Designing a minibinder for a CGNR zinc finger protein

How can a small helical protein fit a surface where acidic and basic side chains lie among nonpolar ones? Covering nonpolar groups is generally favorable, but covering a charge costs it water and calls for a polar partner. That is the problem posed by this site on a zinc finger CGNR domain-containing protein from Actinomycetes. Every gain, loss and tie below is a computed estimate, and the structures too are modelled rather than measured.

Target sequence, possibly one domain of the protein: MVSQETTGAAPRQAPALADAIVELLNSRPHATPLTPDTLADPEIAERILRPFREPALPAPSEGDIAQLRRLRDSLVDVVSQPGAEAAKAAWADVNETTATTAFRHVFDGDGRVALLQVSGPPVVGAVVRAVAELVAQGQFSRIRVCANADCSHAFYDTTRSRTQRWHSYEMCGNRTNVAAYRARARRSV

Starting binder, 64 residues: MMTEEDKLEIFILRLMRLFAKGIMTADEIIESFEEYTKSNGFSEKAAKRYKRKLRKMIKEYEKR

Predicted structure:
């Protein structure tokens, strides 16, 4: 019945929460040439943060954005580590950065439970909840940073064995030619 | 929810910032856009639409 449809199908794409987290991580300065911090750009930040906002709530303050940048950078440190032991200090930074966000369980009487944020900026709490859900589902470890140091783009590894090292082999496994071209162009001054 | 279009919009805005700062040329940002859309599995329809949008944004910037 369903096997016919799945035989030639592409691998499952990243969960929506993972996509949103990856775009947040890619707001950091990275790549060659170095991208600017796009959380500092109100137009771009609004688009990056849209999955983490409720339309009825006020836009994040400058202080909220500063906290998000620290959280983002700690999360990048986590996903850049080779394994869980090496990531302990980065997770401690995540905990410190998010210490003002508190939640409690709310049971609604129909067999469901919600996690209600009771303190801290709503947008920060939404990111924390997304990360926590991805961790709980074993999916956060699939968020990785491209092994090409001239790229460093964050991506979600959709491979079955969790073995993807570059966000695109075609772009980043072969980036020596592009980097060499850009280096030569700069030296022609 | 982050759509294909949301990702493309974010990327072209990033490219325009690099262009406006003189870090990348118009040709370089178009090439970067093409590589990005090819590598990340965007539909050809969306890639073509947003490439046209990027070219329009470049043209408008050069007129100021």
């Amino acid at each position: 019945m369903v096997s016919q449809e799945t035989t030639g199908a592409a691998p499952r794409q990243a969960p929506a929460l993972a996509d949103a987290i990856v775009e947040l991580l890619n707001s950091r300065p990275h790549a060659t040439p170095l991208t600017p911090d796009t959380l500092a750009d109100p137009e771009i930040a609004e688009r990056i943060l849209r999955p983490f906002r409720e339309p009825a709530l006020p836009a994040p303050s400058e202080g909220d954005i500063a906290q998000l940048r620290r959280l983002r950078d700690s999360l990048v440190d986590v996903v850049s580590q080779p394994g869980a032991e090496a990531a302990k200090a980065a997770w401690a930074d995540v905990n410190e950065t998010t210490a003002t966000t508190a939640f409690r369980h709310v049971f609604d009487g129909d067999g469901r439970v919600a996690l209600l944020q009771v303190s801290g900026p709503p947008v920060v709490g939404a990111v924390v909840r997304a990360v926590a859900e991805l961790v709980a589902q074993g999916q956060f470890s699939r968020i990785r940073v491209c092994a090409n140091a001239d790229c460093s783009h964050a991506f979600y590894d959709t491979t079955r064995s969790r073995t993807q090292r570059w966000h695109s082999y075609e772009m980043c496994g072969n980036r020596t030619n592009v980097a060499a071209y850009r280096a030569r162009a700069r030296r022609s001054v | 929810m982050m759509t294909e279009e949301d990702k493309l919009e974010i990327f072209i805005l990033r490219l325009m910032r690099l262009f406006a700062k003189g870090i990348m040329t118009a040709d370089e940002i178009i090439e970067s856009f093409e590589e990005y859309t090819k590598s990340n599995g965007f539909s050809e329809k969306a890639a073509k639409r947003y490439k046209r949008k990027l070219r329009k944004m470049i043209k408008e910037y050069e007129k100021r």

Each step makes one change to the reference, the best design so far, which is initially the starting binder.

Step 1. What does Leu18→Tyr do in the binder's first helix? Prediction: The variant is a far poorer predicted binder and is dropped. Leu18 rests against target Thr35, whereas the tyrosine variant cannot be placed on the target with confidence. The ring may be too bulky, but there are no reliable contacts to confirm this.

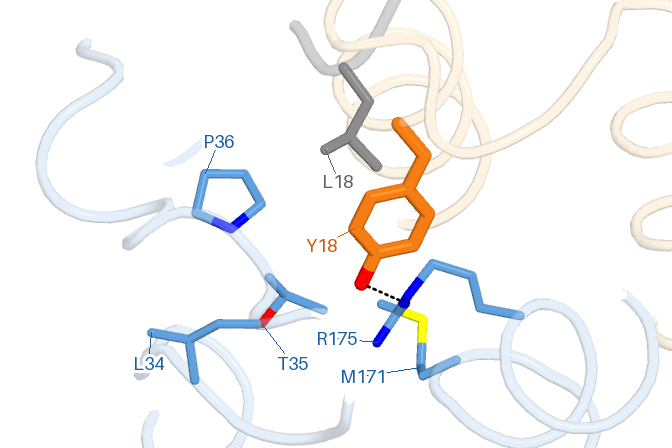
Leu18→Tyr near target Leu34, Thr35 and Pro36, with the old side chain gray, the new one orange and target residues blue. Only one of the repeated predictions is pictured each time, with dashes for its possible hydrogen bonds; only those that persist from model to model count as bonds in the text.

Step 2. How does Arg14→Lys, in the same helix, compare? Prediction: It ranks better and becomes the reference. Arg14 forms a salt bridge with target Glu23, hydrogen-bonds to the backbone of target Asn26, and lies against Asn26 and Thr38. Lysine retains only the hydrogen bond and the Thr38 contact. Its smaller charged tip may fit more easily, though the contacts alone do not explain the gain.

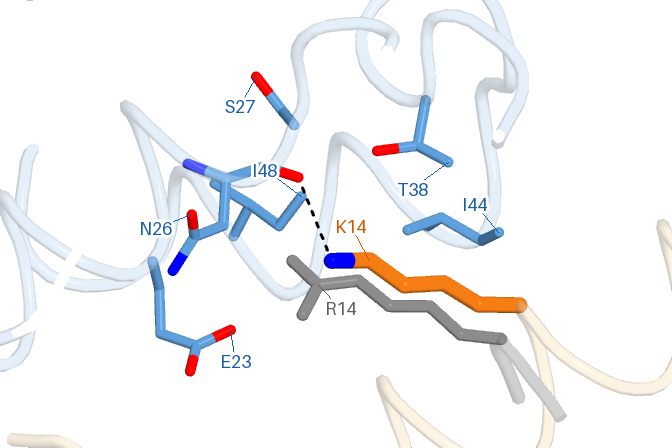
Arg14→Lys with target Glu23, Asn26 and Thr38.

Step 3. What follows from Lys63→Ala in the binder's third helix? Prediction: Computed binding is essentially unchanged, and Lys63 stays. Neither side chain makes lasting contact with the target, which probably explains the tie. Elsewhere, binder Arg17 adds packing against target Asp41, to no evident benefit.

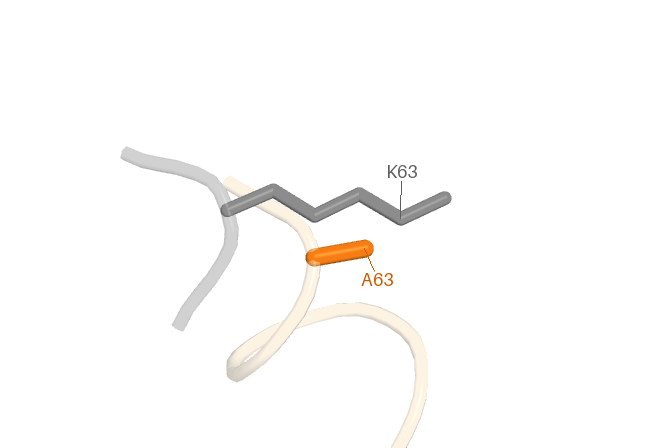
Lys63→Ala, with no target residue close enough to draw.

Step 4. How does the binder's second helix take Glu35→Leu? Prediction: The variant ranks about level, so the reference stands. Both side chains touch target Met171. Leucine might seem the natural partner for methionine, but the carbon stem of glutamate apparently serves as well.

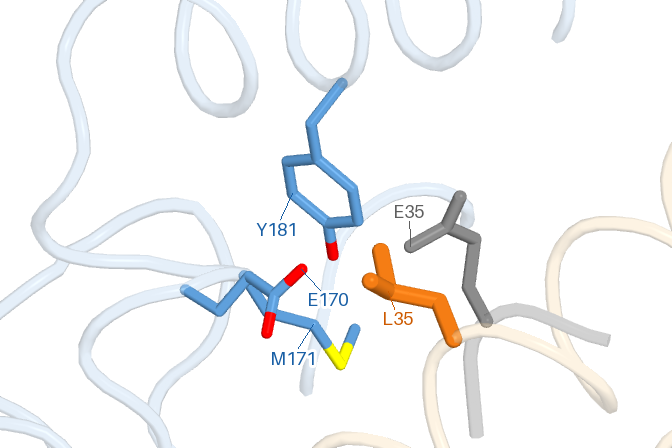
Glu35→Leu beside target Glu170, Met171 and Tyr181.

Step 5. What about Ser39→Thr, one turn along that helix? Prediction: The two designs are comparable by the score, and serine stays. Ser39 hydrogen-bonds to target Ser168. Threonine, with its extra methyl group, lacks that bond and leans on target Met171 instead, seemingly an even trade.

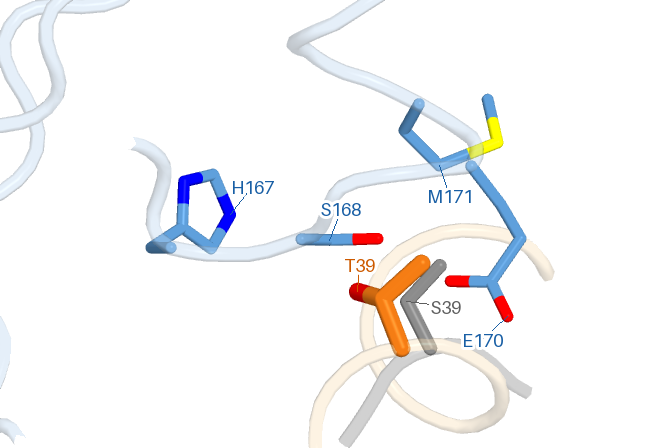
Ser39→Thr near target Ser168 and Met171.

Step 6. What happens with Lys7→Glu in the binder's first helix? Prediction: Computed binding goes down sharply, and the change is rejected. Lys7 lies along target Asp19 and forms a salt bridge with it, while the glutamate variant has no dependable modelled placement. The likely cause is that an attracting pair of charges becomes a repelling one.

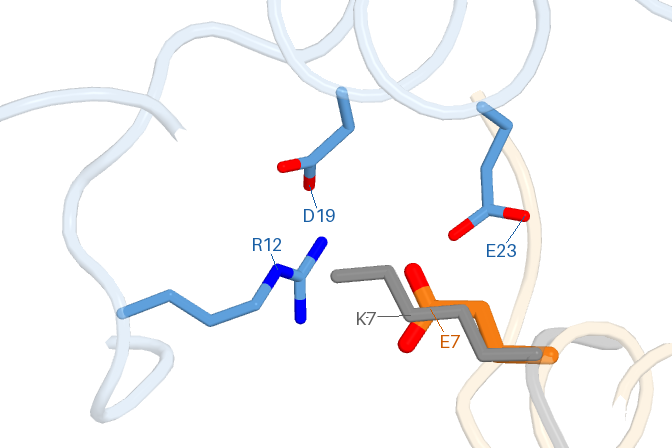
Lys7→Glu, with the variant laid onto the earlier design's pose, near target Arg12, Asp19 and Glu23.

Step 7. Does Glu31→Val in the binder's second helix make a difference? Prediction: It performs much like the reference in silico and is not kept. Neither glutamate nor valine engages the target consistently, so trading a charge for a small nonpolar group leaves the contacts as they were.

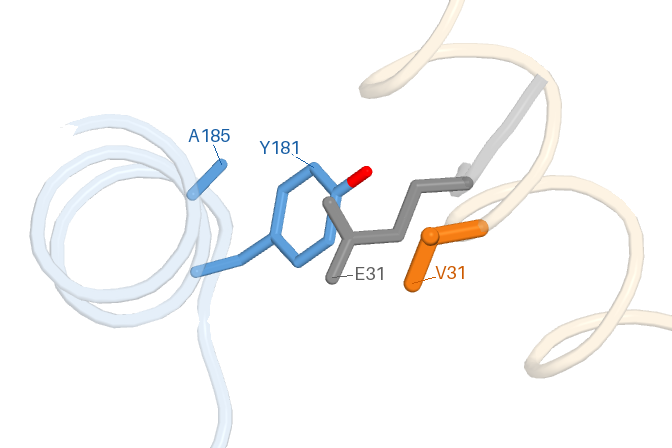
Glu31→Val with target Tyr181 and Ala185.

Step 8. And Glu31→Leu at the same position? Prediction: The rank is again about the same, and Glu31 remains. Leucine reaches farther than valine yet also finds no regular partner on the target. This position appears to lie outside the working interface.

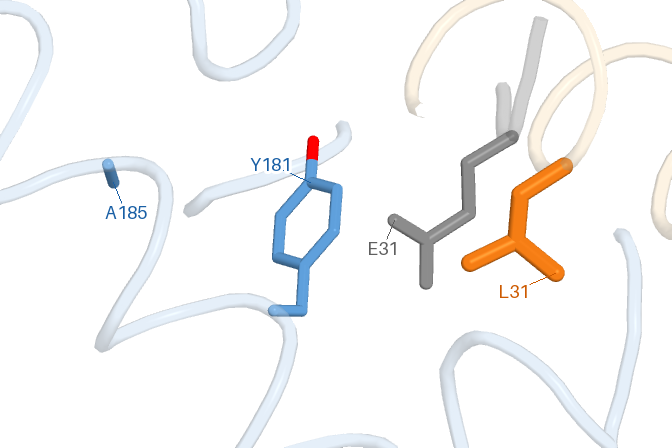
Glu31→Leu with target Tyr181 and Ala185.

Step 9. How does Leu18→Tyr fare now that the binder carries Lys14? Prediction: It is far inferior by the score, and leucine is retained. Tyrosine touches target Thr35 as leucine does, but the binder shifts and its Met24 loses contact with target Pro33. Together with step 1, this suggests that the ring is hard to accommodate against this target loop.

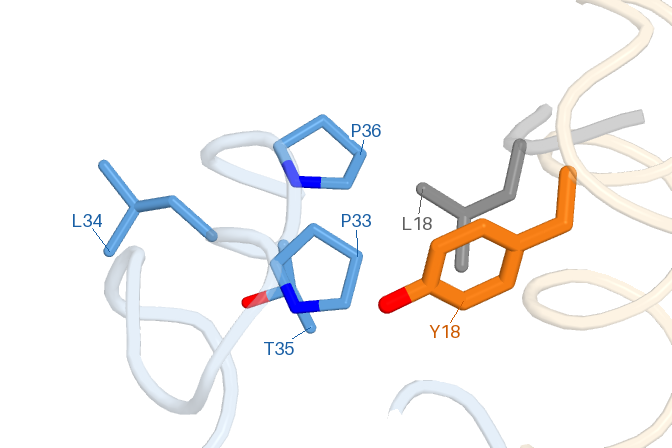
Leu18→Tyr beside target Pro33, Leu34, Thr35 and Pro36.

Step 10. What comes of Met2→Tyr in the binder's N-terminal loop? Prediction: This is a better predicted binder and takes over as the reference. Met2 touches target Glu23 and Pro51. Tyrosine keeps both, adds Asp19, Ala20 and Ile48, and hydrogen-bonds to the Ile48 backbone. A broad ring with a polar tip plausibly suits this mixed patch between target helices. Elsewhere, binder Lys14 gains a salt bridge with target Glu23 and binder Lys21 meets target Pro36, while binder Met24 leaves target Pro33.

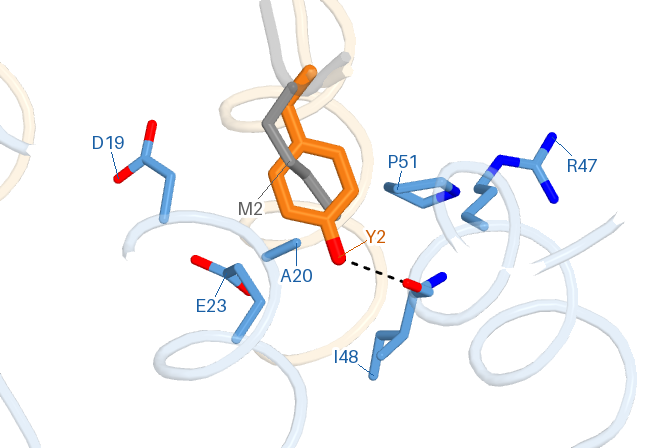
Met2→Tyr among target Asp19, Ala20, Glu23, Ile48 and Pro51.

Step 11. What is the effect of Ser32→Met in the binder's second helix? Prediction: Computed binding holds roughly steady, and Ser32 stays. Neither serine nor the longer methionine settles against the target. Binder Ile10 picks up target Glu23 and binder Met24 regains target Pro33, without a clear effect on the ranking.

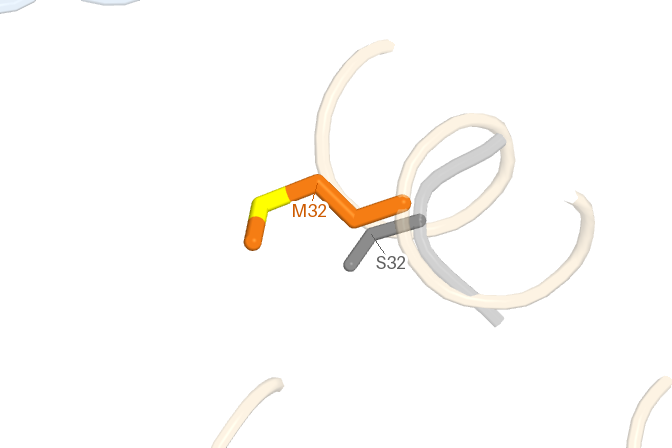
Ser32→Met, with no target residue near enough to show.

Step 12. Where does Tyr2→Trp leave the binder? Prediction: It underperforms by a wide margin in silico, so tyrosine is kept. Tryptophan still touches target Ala20, Glu23, Ile48 and Pro51, but loses Asp19 and the hydrogen bond to the Ile48 backbone. Binder Met1 also comes off target Ala16, although binder Met24 returns to target Pro33. Tyrosine's advantage therefore seems to lie in its shape and hydroxyl group rather than in aromatic bulk alone.

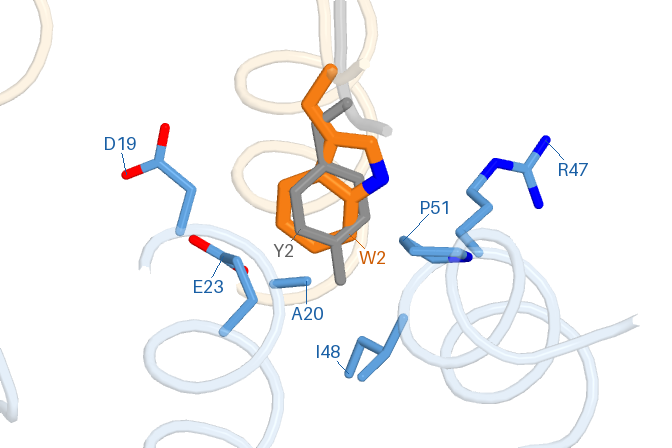
Tyr2→Trp among target Asp19, Ala20, Glu23, Ile48 and Pro51.

Step 13. How does Glu35→Asn in the binder's second helix rank? Prediction: It roughly ties with the reference and is not adopted. In the current reference, Glu35 touches target Met171 and also forms a salt bridge with target Arg175. Neutral asparagine keeps only the Met171 contact, so the bridge appears to contribute little.

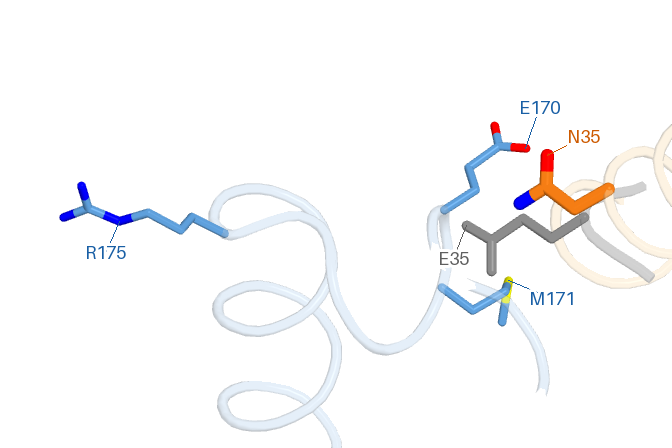
Glu35→Asn near target Glu170, Met171 and Arg175.

Step 14. What does Asp6→Glu do in the binder's first helix? Prediction: It is neither superior nor inferior by the score, and Asp6 stays. Both acids form a salt bridge with target Arg50, and the longer glutamate also lies against that residue. The backbone of binder Met1 gains a hydrogen bond to Arg50, and binder Arg17 adds packing with target Asp41. These extra contacts bring no clear advantage.

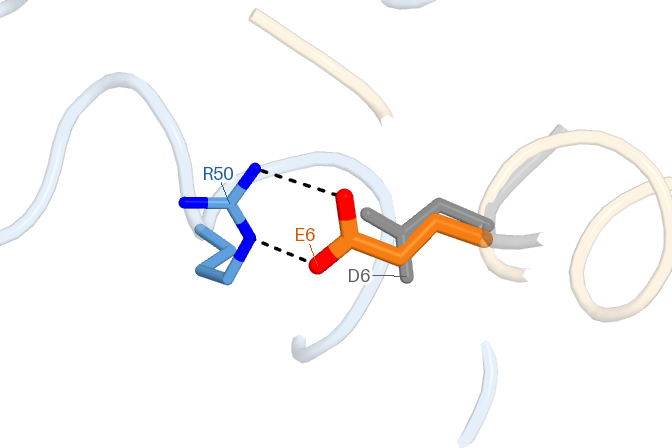
Asp6→Glu facing target Arg50.

Step 15. What results from Arg17→Glu, farther along the same helix? Prediction: The variant ranks far worse and is discarded. Arg17 forms salt bridges with target Asp41 and Glu43 and rests on target Ile44. Glutamate loses all three, touches target Pro36 and brings its negative charge close to Asp41. The binder shifts, and its Lys14 loses the hydrogen bond to the target Asn26 backbone. Lost attraction and new repulsion probably both contribute.

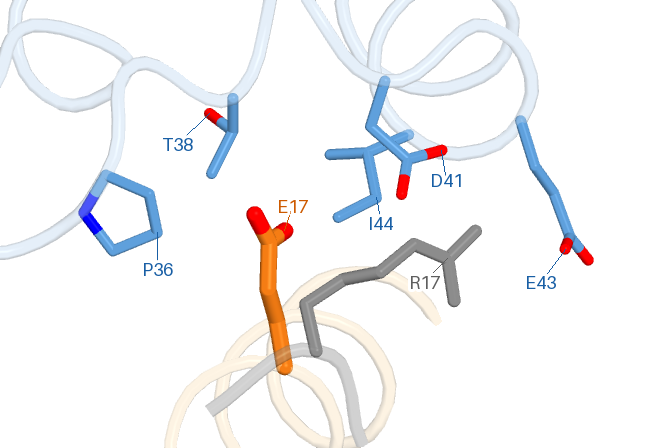
Arg17→Glu near target Pro36, Asp41, Glu43 and Ile44.

The best design overall comes from step 10 and carries Met2→Tyr/Arg14→Lys. It ranks far better than the starting binder, and its interface is modelled with confidence.

Final binder: MYTEEDKLEIFILKLMRLFAKGIMTADEIIESFEEYTKSNGFSEKAAKRYKRKLRKMIKEYEKR

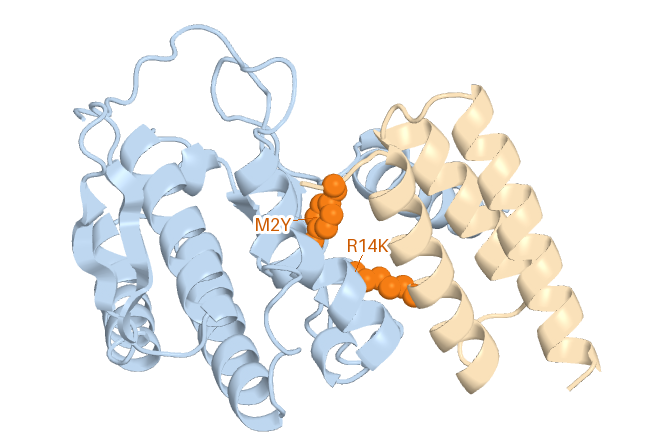
The whole final complex, with the target pale blue, the binder pale orange and the side chains that differ from the start as orange spheres.

What, then, does this target want from a binder? The predictions favor an interface carried by the binder's N-terminal loop and first helix. At binder position 2, tyrosine is preferred to methionine or tryptophan, covering target Ala20, Ile48 and Pro51 while hydrogen-bonding to the backbone. Positive side chains suit the target's acids: Lys7 for Asp19, Arg17 for Asp41 and Glu43, and lysine ahead of arginine at position 14, near Glu23 and Asn26. Leucine is favored over tyrosine at position 18, against target Thr35.

Either aspartate or glutamate serves at binder position 6, opposite target Arg50. Binder Glu9 pairs with target Arg47, and binder Ile10 and Leu13 supply nonpolar contact around target Ile44, Arg47 and Ile48, though these three binder positions are untested. Binder positions 31, 32, 35, 39 and 63 tolerate the changes tried but gain nothing from them. The predictions argue most strongly against glutamate at binder positions 7 and 17, tyrosine at 18 and tryptophan at 2.